Biochemist: A glutamate on one of the target's helices sits amid a cluster of nanobody residues. What are the two proteins?

The target, a phosphopantetheine-binding protein from Dactylosporangium: MSVDVERDALREELFAMVSRSTGGALESGESFGVATEFPDTGMTSISYLELIDGLETKYGVVVDLESDGLRLTSIDKVVDFLLEQGVAA

The starting nanobody: QVQLQESGGGLVMTGGSLRLSCAVSGRTISILMYAWFRQAPGKEREFVSGMFWLSGKTYSADSVKDRFTISRDKTKNTVYLQMNSLKPEDTAVYYCAADENPGNRSLFDPDAYDYWGQGTQVTVSS

The predicted pose of the binder on its target:
Amino acid sequence: MSVDVERDALREELFAMVSRSTGGALESGESFGVATEFPDTGMTSISYLELIDGLETKYGVVVDLESDGLRLTSIDKVVDFLLEQGVAA
Amino acid sequence: QVQLQESGGGLVMTGGSLRLSCAVSGRTISILMYAWFRQAPGKEREFVSGMFWLSGKTYSADSVKDRFTISRDKTKNTVYLQMNSLKPEDTAVYYCAADENPGNRSLFDPDAYDYWGQGTQVTVSS
């Protein structure tokens, strides 16, 4: 399968997870895209931690916030992390 | 828990147009990908066009990409396939399909999709 399709599929799943973690406050659109930095959206620490827990649960990855946290601040950065972990092989 | 109902098929002359609709109902919140497939007699079901629901990003098979357009109306929970410049080789039963977990699937493969409609016949005459 095309790498572009794999990335788009992960983006889609992450948009759904962010929407759930923020109670619908952040949705894919003009103000929230794949490159939008989570801190710039007003995402709360609680919502961010729920997103991280969701990633670990859904994809079976382990996130070390001390070493990984600065790399997990947008949809596309999370996609890059997941691909590095072998997700969506 | 998700139901797909296609409509809009029929008989059309070569060069004509049709718009197919796929009405989606049930627990649709979990669906992240919709696609149209088609199956001509004696052939396997093949991917036509697909769309990621939240982002709106679309993909189409090379044979139709300049002629067919997938789209959606979120308020009606409906997916469309606009088919222009139709050819006799487009004759097939067209199916709407839906997938909850596109990130771990081969999305051009019918086996990737969890839910299917019953199909609508499109016949293109010369």
């Amino acid at each position: 399968m095309s790498v572009d399709v794999e990335r788009d599929a992960l983006r889609e799943e992450l948009f759904a997870m962010v929407s759930r973690s923020t109670g619908g406050a952040l949705e894919s659109g003009e103000s929230f895209g794949v490159a939008t930095e989570f801190p710039d959206t007003g995402m709360t620490s609680i919502s961010y931690l729920e997103l991280i827990d969701g990633l670990e649960t859904k994809y079976g990855v382990v996130v070390d916030l001390e070493s990984d946290g600065l790399r997990l601040t947008s949809i596309d950065k999370v996609v890059d992390f997941l691909l590095e972990q072998g997700v969506a092989a | 828990q998700v139901q797909l109902q296609e409509s809009g098929g029929g008989l059309v002359m070569t060069g004509g147009s049709l718009r197919l609709s796929c009405a989606v109902s049930g627990r649709t919140i979990s669906i992240l990908m919709y696609a149209w497939f088609r199956q001509a007699p004696g052939k396997e079901r093949e991917f036509v066009s697909g769309m990621f629901w939240l982002s709106g990003k679309t993909y189409s098979a090379d044979s139709v990409k300049d002629r067919f357009t997938i789209s959606r109306d979120k308020t009606k929970n409906t997916v469309y396939l606009q088919m222009n410049s139709l050819k006799p080789e487009d004759t097939a039963v067209y199916y709407c399909a839906a997938d909850e977990n596109p990130g771990n699937r081969s999305l051009f493969d019918p086996d990737a999709y969890d839910y299917w409609g019953q199909g609508t016949q499109v016949t293109v005459s010369s």

Structural biologist: That glutamate is E12, numbering each chain sequentially rather than by an antibody scheme. The binder's CDR2 loop gathers around it, with CDR1 and CDR3 touching the same helix. All structures and binding changes here are computed, not measured. Each step is compared with the reference, the best design so far.

Biochemist: First is F52->Y in the binder's CDR2, where phenylalanine rests against target D8, A9 and E12.

Structural biologist: It is predicted to destabilize the complex greatly. No reliable binding arrangement emerges, but the ring may lie too snugly against the helix to accept a hydroxyl.

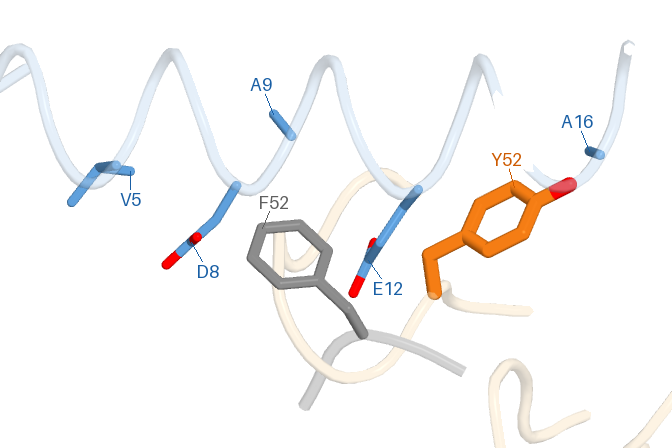
F52->Y near target D8, A9 and E12, with the old side chain gray, the new one orange and target residues blue. Here and below, any dashes link polar atoms that lie close in one sampled model; the text counts only contacts that most of the models share.

Biochemist: And Y59->L? This CDR2 tyrosine touches target V5 and D8, hydrogen-bonding to D8 and the D4 backbone.

Structural biologist: That is expected to hurt badly. The pose is uncertain, though leucine presumably lacks the reach and hydroxyl those bonds need.

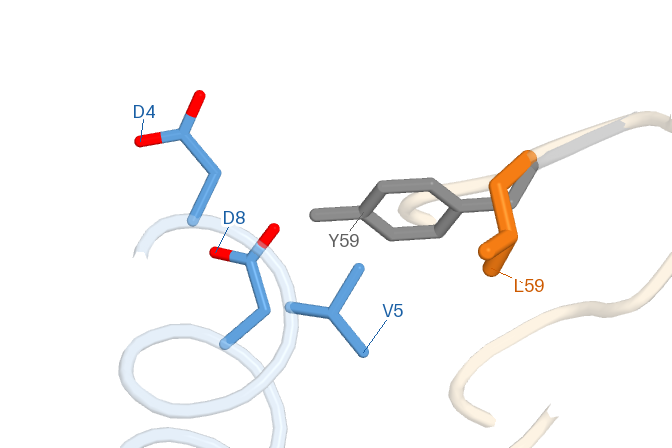
Y59->L overlaid on the earlier pose, beside target D4, V5 and D8.

Biochemist: In CDR3, L107 leans on target V5. What about L107->Y?

Structural biologist: It is predicted to be very harmful, with no dependable placement. Tyrosine may be too bulky here.

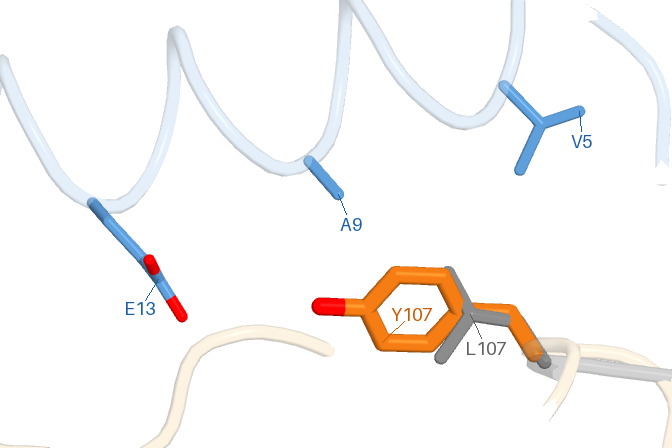
L107->Y overlaid on the earlier pose, near target V5, A9 and E13.

Biochemist: Then L107->D, at the same V5 contact?

Structural biologist: This is also expected to hurt severely and leaves the docking unresolved. It probably swaps a hydrophobic contact for an unwelcome charge near an acidic helix.

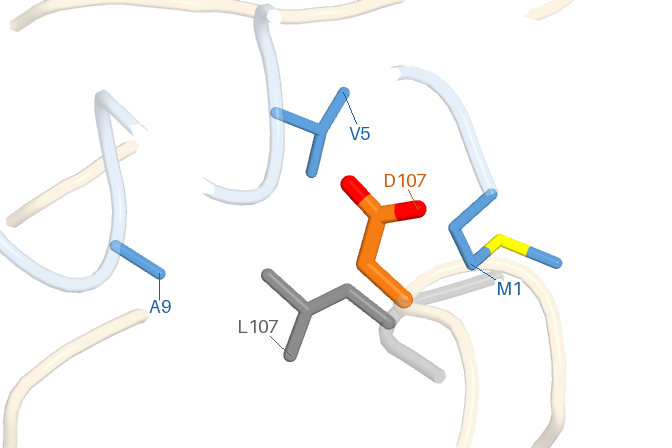
L107->D overlaid on the earlier pose, near target M1, V5 and A9.

Biochemist: K57 in CDR2 forms a salt bridge with target D8. How does K57->H fare?

Structural biologist: It is predicted to be harmful, though less so than the earlier mutations. The geometry is unclear, but a shorter, mostly neutral histidine would be a poor partner for aspartate.

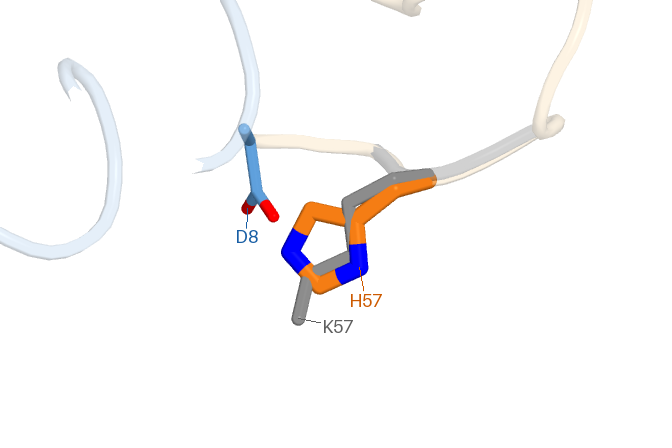
K57->H overlaid on the earlier pose, beside target D8.

Biochemist: S55, also in CDR2, hydrogen-bonds to target E12 through backbone and side chain. What does S55->K do?

Structural biologist: It is predicted to destabilize the complex sharply, leaving no trustworthy pose. Positive charge alone seems insufficient, and a flexible lysine may fit poorly here.

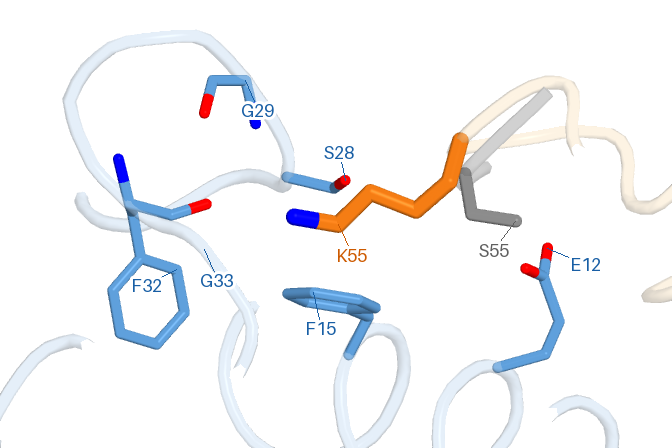
S55->K overlaid on the earlier pose, near target E12, F15 and S28.

Biochemist: And S55->Y, replacing that same E12-bonded serine?

Structural biologist: This is predicted to stabilize the complex, and it becomes the reference. Tyrosine keeps the backbone bond to E12, lies against target D8, R11, F15 and V34, and hydrogen-bonds to R11. Binder L54 gains a backbone bond to target S28. The added contact surface apparently outweighs losses elsewhere: binder L32, Y59 and N101 let go of target A16, D4 and K58, respectively.

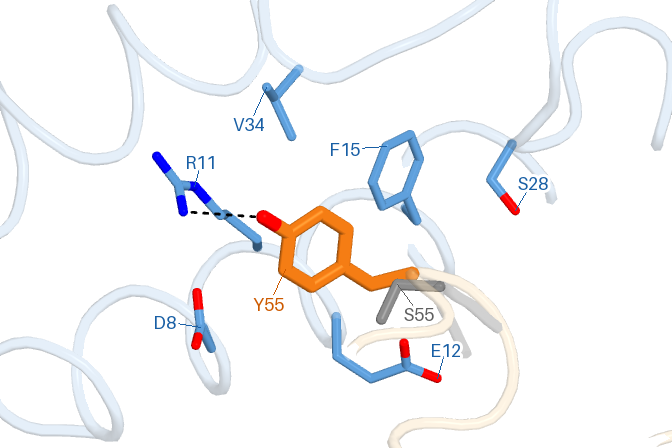
S55->Y among target D8, R11, E12, F15 and V34.

Biochemist: Next door is L54->H. The leucine contacts target E12, F15 and A16, with backbone bonds to E12 and S28.

Structural biologist: It is expected to help, so the reference now carries H54 and Y55. The S28 bond goes, but histidine keeps the other contacts and adds a side-chain hydrogen bond to E12, perhaps replacing the one serine supplied. Y55 settles against E12, binder K57 regains its salt bridge to D8, and framework K74 forms one with target E27.

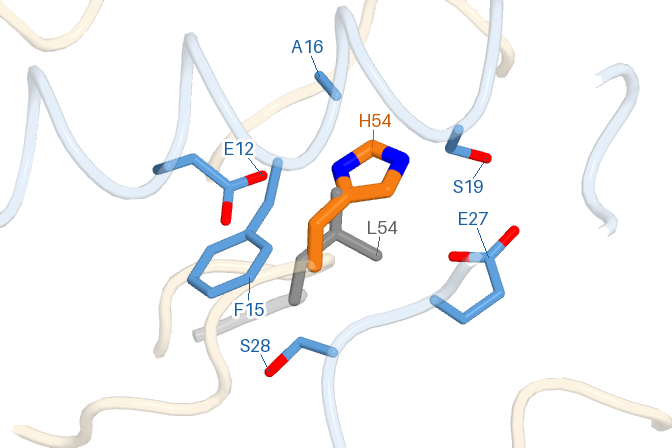
L54->H beside target E12, F15 and A16.

Biochemist: With H54 present, what about Y55->S? That removes the ring lying against target D8, R11, E12, F15 and V34.

Structural biologist: The reversal is predicted to be very harmful. Serine bonds to E12 and touches F15, but both salt bridges and H54's side-chain bond disappear. H54's benefit may therefore depend on its neighbor.

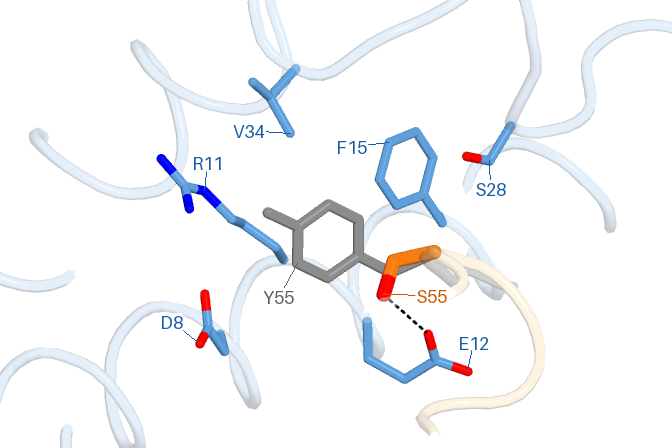
Y55->S near target R11, E12, F15 and V34.

Biochemist: Y55->H puts a smaller ring in that tyrosine's place by R11 and V34.

Structural biologist: It is expected to hurt considerably. Histidine touches target R11 and F15 and makes backbone bonds to E12 and S28, but misses D8, V34 and the R11 hydrogen bond. H54's side-chain bond and K57's salt bridge also go. The ring is probably too short.

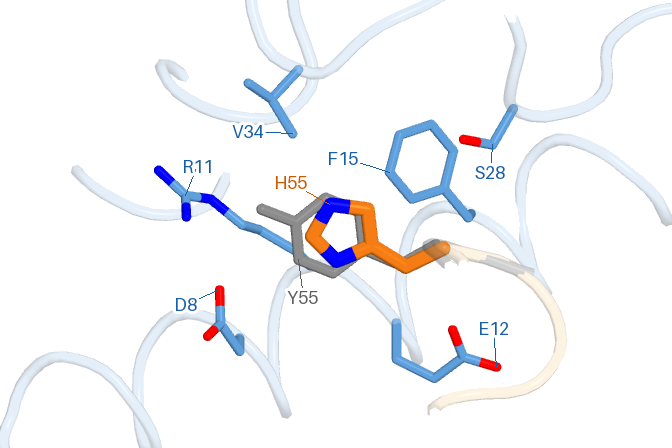
Y55->H near target R11, E12, F15 and S28.

Biochemist: What of I29->V in CDR1, where isoleucine has no lasting target contact?

Structural biologist: It is predicted to be harmless, with no real gain, so the reference stays. Valine makes no consistent contact either, which likely explains the indifference.

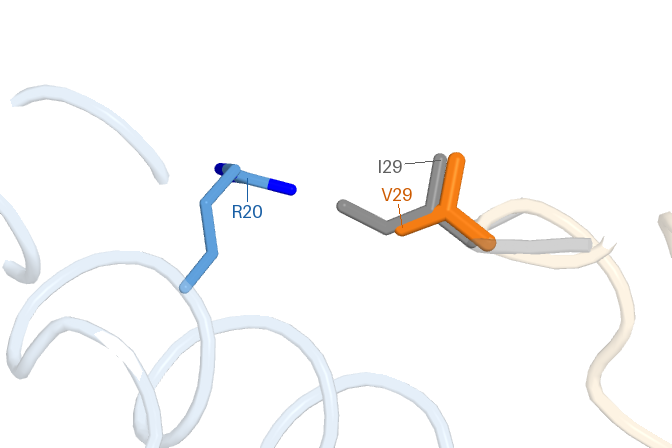
I29->V with target R20.

Biochemist: Back at the tyrosine spanning target R11, F15 and V34, how about Y55->N?

Structural biologist: That is predicted to destabilize the complex strongly, and the pose becomes doubtful. A small amide presumably cannot cover the same surface.

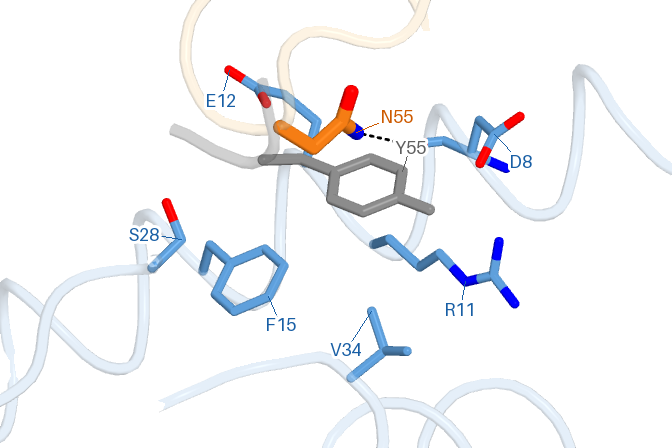
Y55->N near target R11, F15 and V34.

Biochemist: And F52->N, replacing the ring against target D8, A9 and E12?

Structural biologist: It is expected to hurt greatly, again without a credible docking. Taken with the tyrosine result, this suggests the position needs a closely fitting, nonpolar side chain.

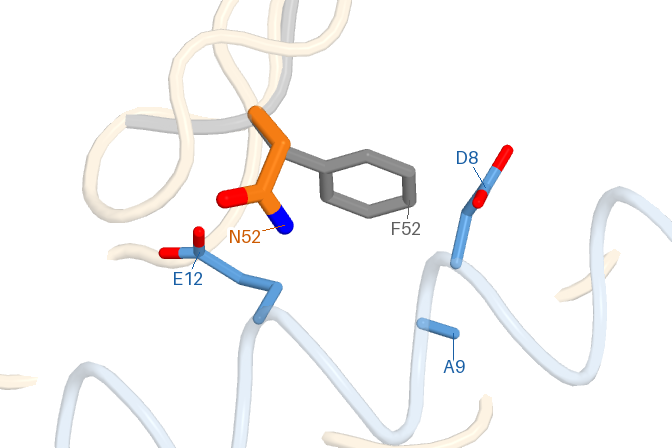
F52->N overlaid on the earlier pose, beside target D8, A9 and E12.

Biochemist: N104 in CDR3 only grazes target M1 and A88. What happens with N104->G?

Structural biologist: It is predicted to be neutral and is not kept. Glycine makes a backbone-to-backbone hydrogen bond with target A89, but a bond to a probably mobile chain end may be worth little.

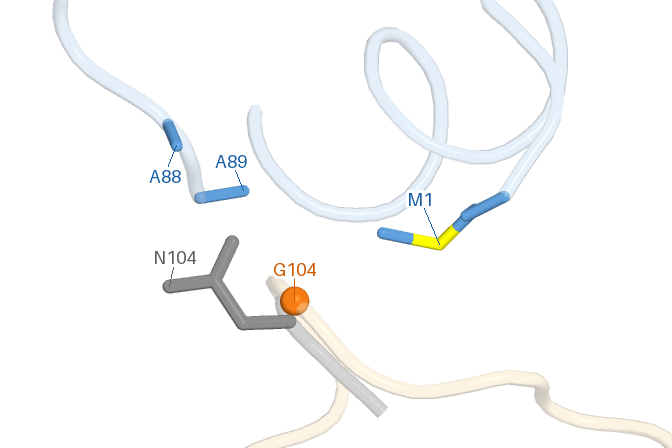
N104->G near target M1, A88 and A89.

Biochemist: H54->G removes the side chain that bonds to target E12 and touches F15 and A16.

Structural biologist: That is predicted to be highly harmful. Glycine offers only backbone bonds to E12 and S28, and both salt bridges vanish. Leucine and histidine each cover F15 and A16, so that bulk probably matters, and glycine may also loosen the loop.

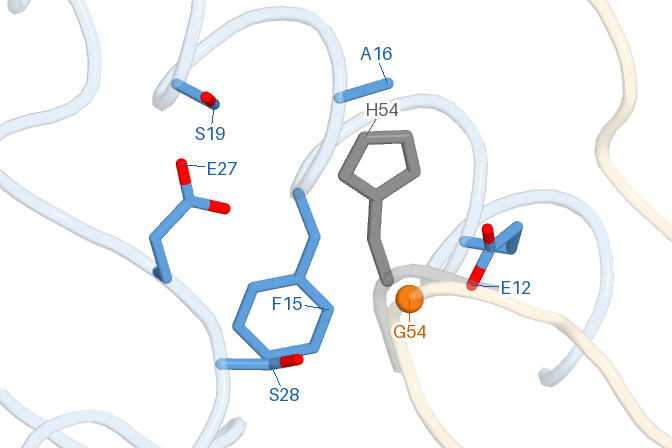
H54->G beside target E12, F15, A16 and S28.

Biochemist: What about N104->W, at that faint contact with target M1 and A88?

Structural biologist: It is expected to hurt. Tryptophan rests against M1, and the contacts do not explain the setback.

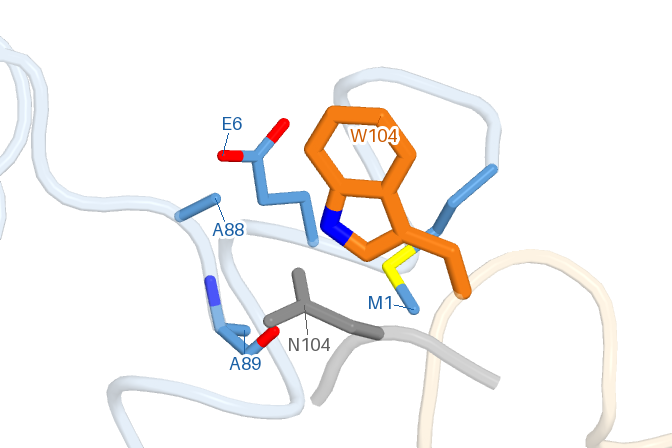
N104->W near target M1 and A88.

Biochemist: Y55->F keeps the ring that meets target D8, R11, E12, F15 and V34, minus its hydroxyl.

Structural biologist: It is predicted to be harmful, though less than serine, histidine or asparagine. The ring retains R11, F15 and V34 but shifts toward target S28, G33 and I75. The R11 hydrogen bond, H54's side-chain bond and K57's salt bridge are lost. The hydroxyl seems to position the ring, and the loop with it.

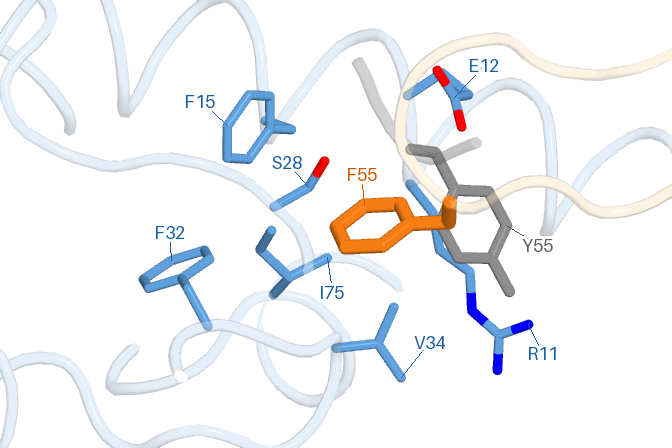
Y55->F among target R11, F15, S28, V34 and I75.

Biochemist: Which design is best overall?

Structural biologist: The one carrying S55->Y and L54->H. It is predicted to be far better than the start, with a confidently modelled interface.

Its sequence: QVQLQESGGGLVMTGGSLRLSCAVSGRTISILMYAWFRQAPGKEREFVSGMFWHYGKTYSADSVKDRFTISRDKTKNTVYLQMNSLKPEDTAVYYCAADENPGNRSLFDPDAYDYWGQGTQVTVSS

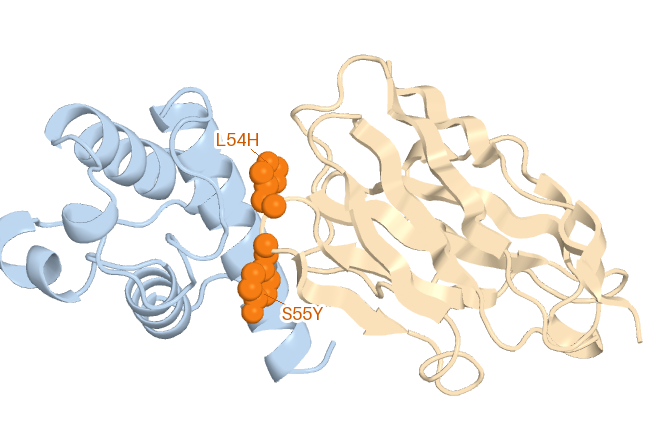
The final complex, with the target pale blue, the binder pale orange and the changed side chains as orange spheres.

Biochemist: So what does this target want from a binder?

Structural biologist: The predictions favor a CDR2 fitted closely around target D8, E12 and F15. In the binder, that means nonpolar F52 against the helix, H54 supplying bulk and a hydrogen bond to E12, and Y55 reaching F15 and V34 while bonding to R11. Positive K57 and the hydroxyl of Y59 engage D8, hydrophobic L107 covers V5, and K74 pairs with E27, although K74 itself is never varied.

They disfavor polar replacements at 52, glycine at 54, lysine or smaller residues in place of Y55, and shortening K57 or Y59. Tyrosine or aspartate at 107 and tryptophan at 104 are also best avoided, while trimming peripheral positions 29 and 104 offers no predicted gain.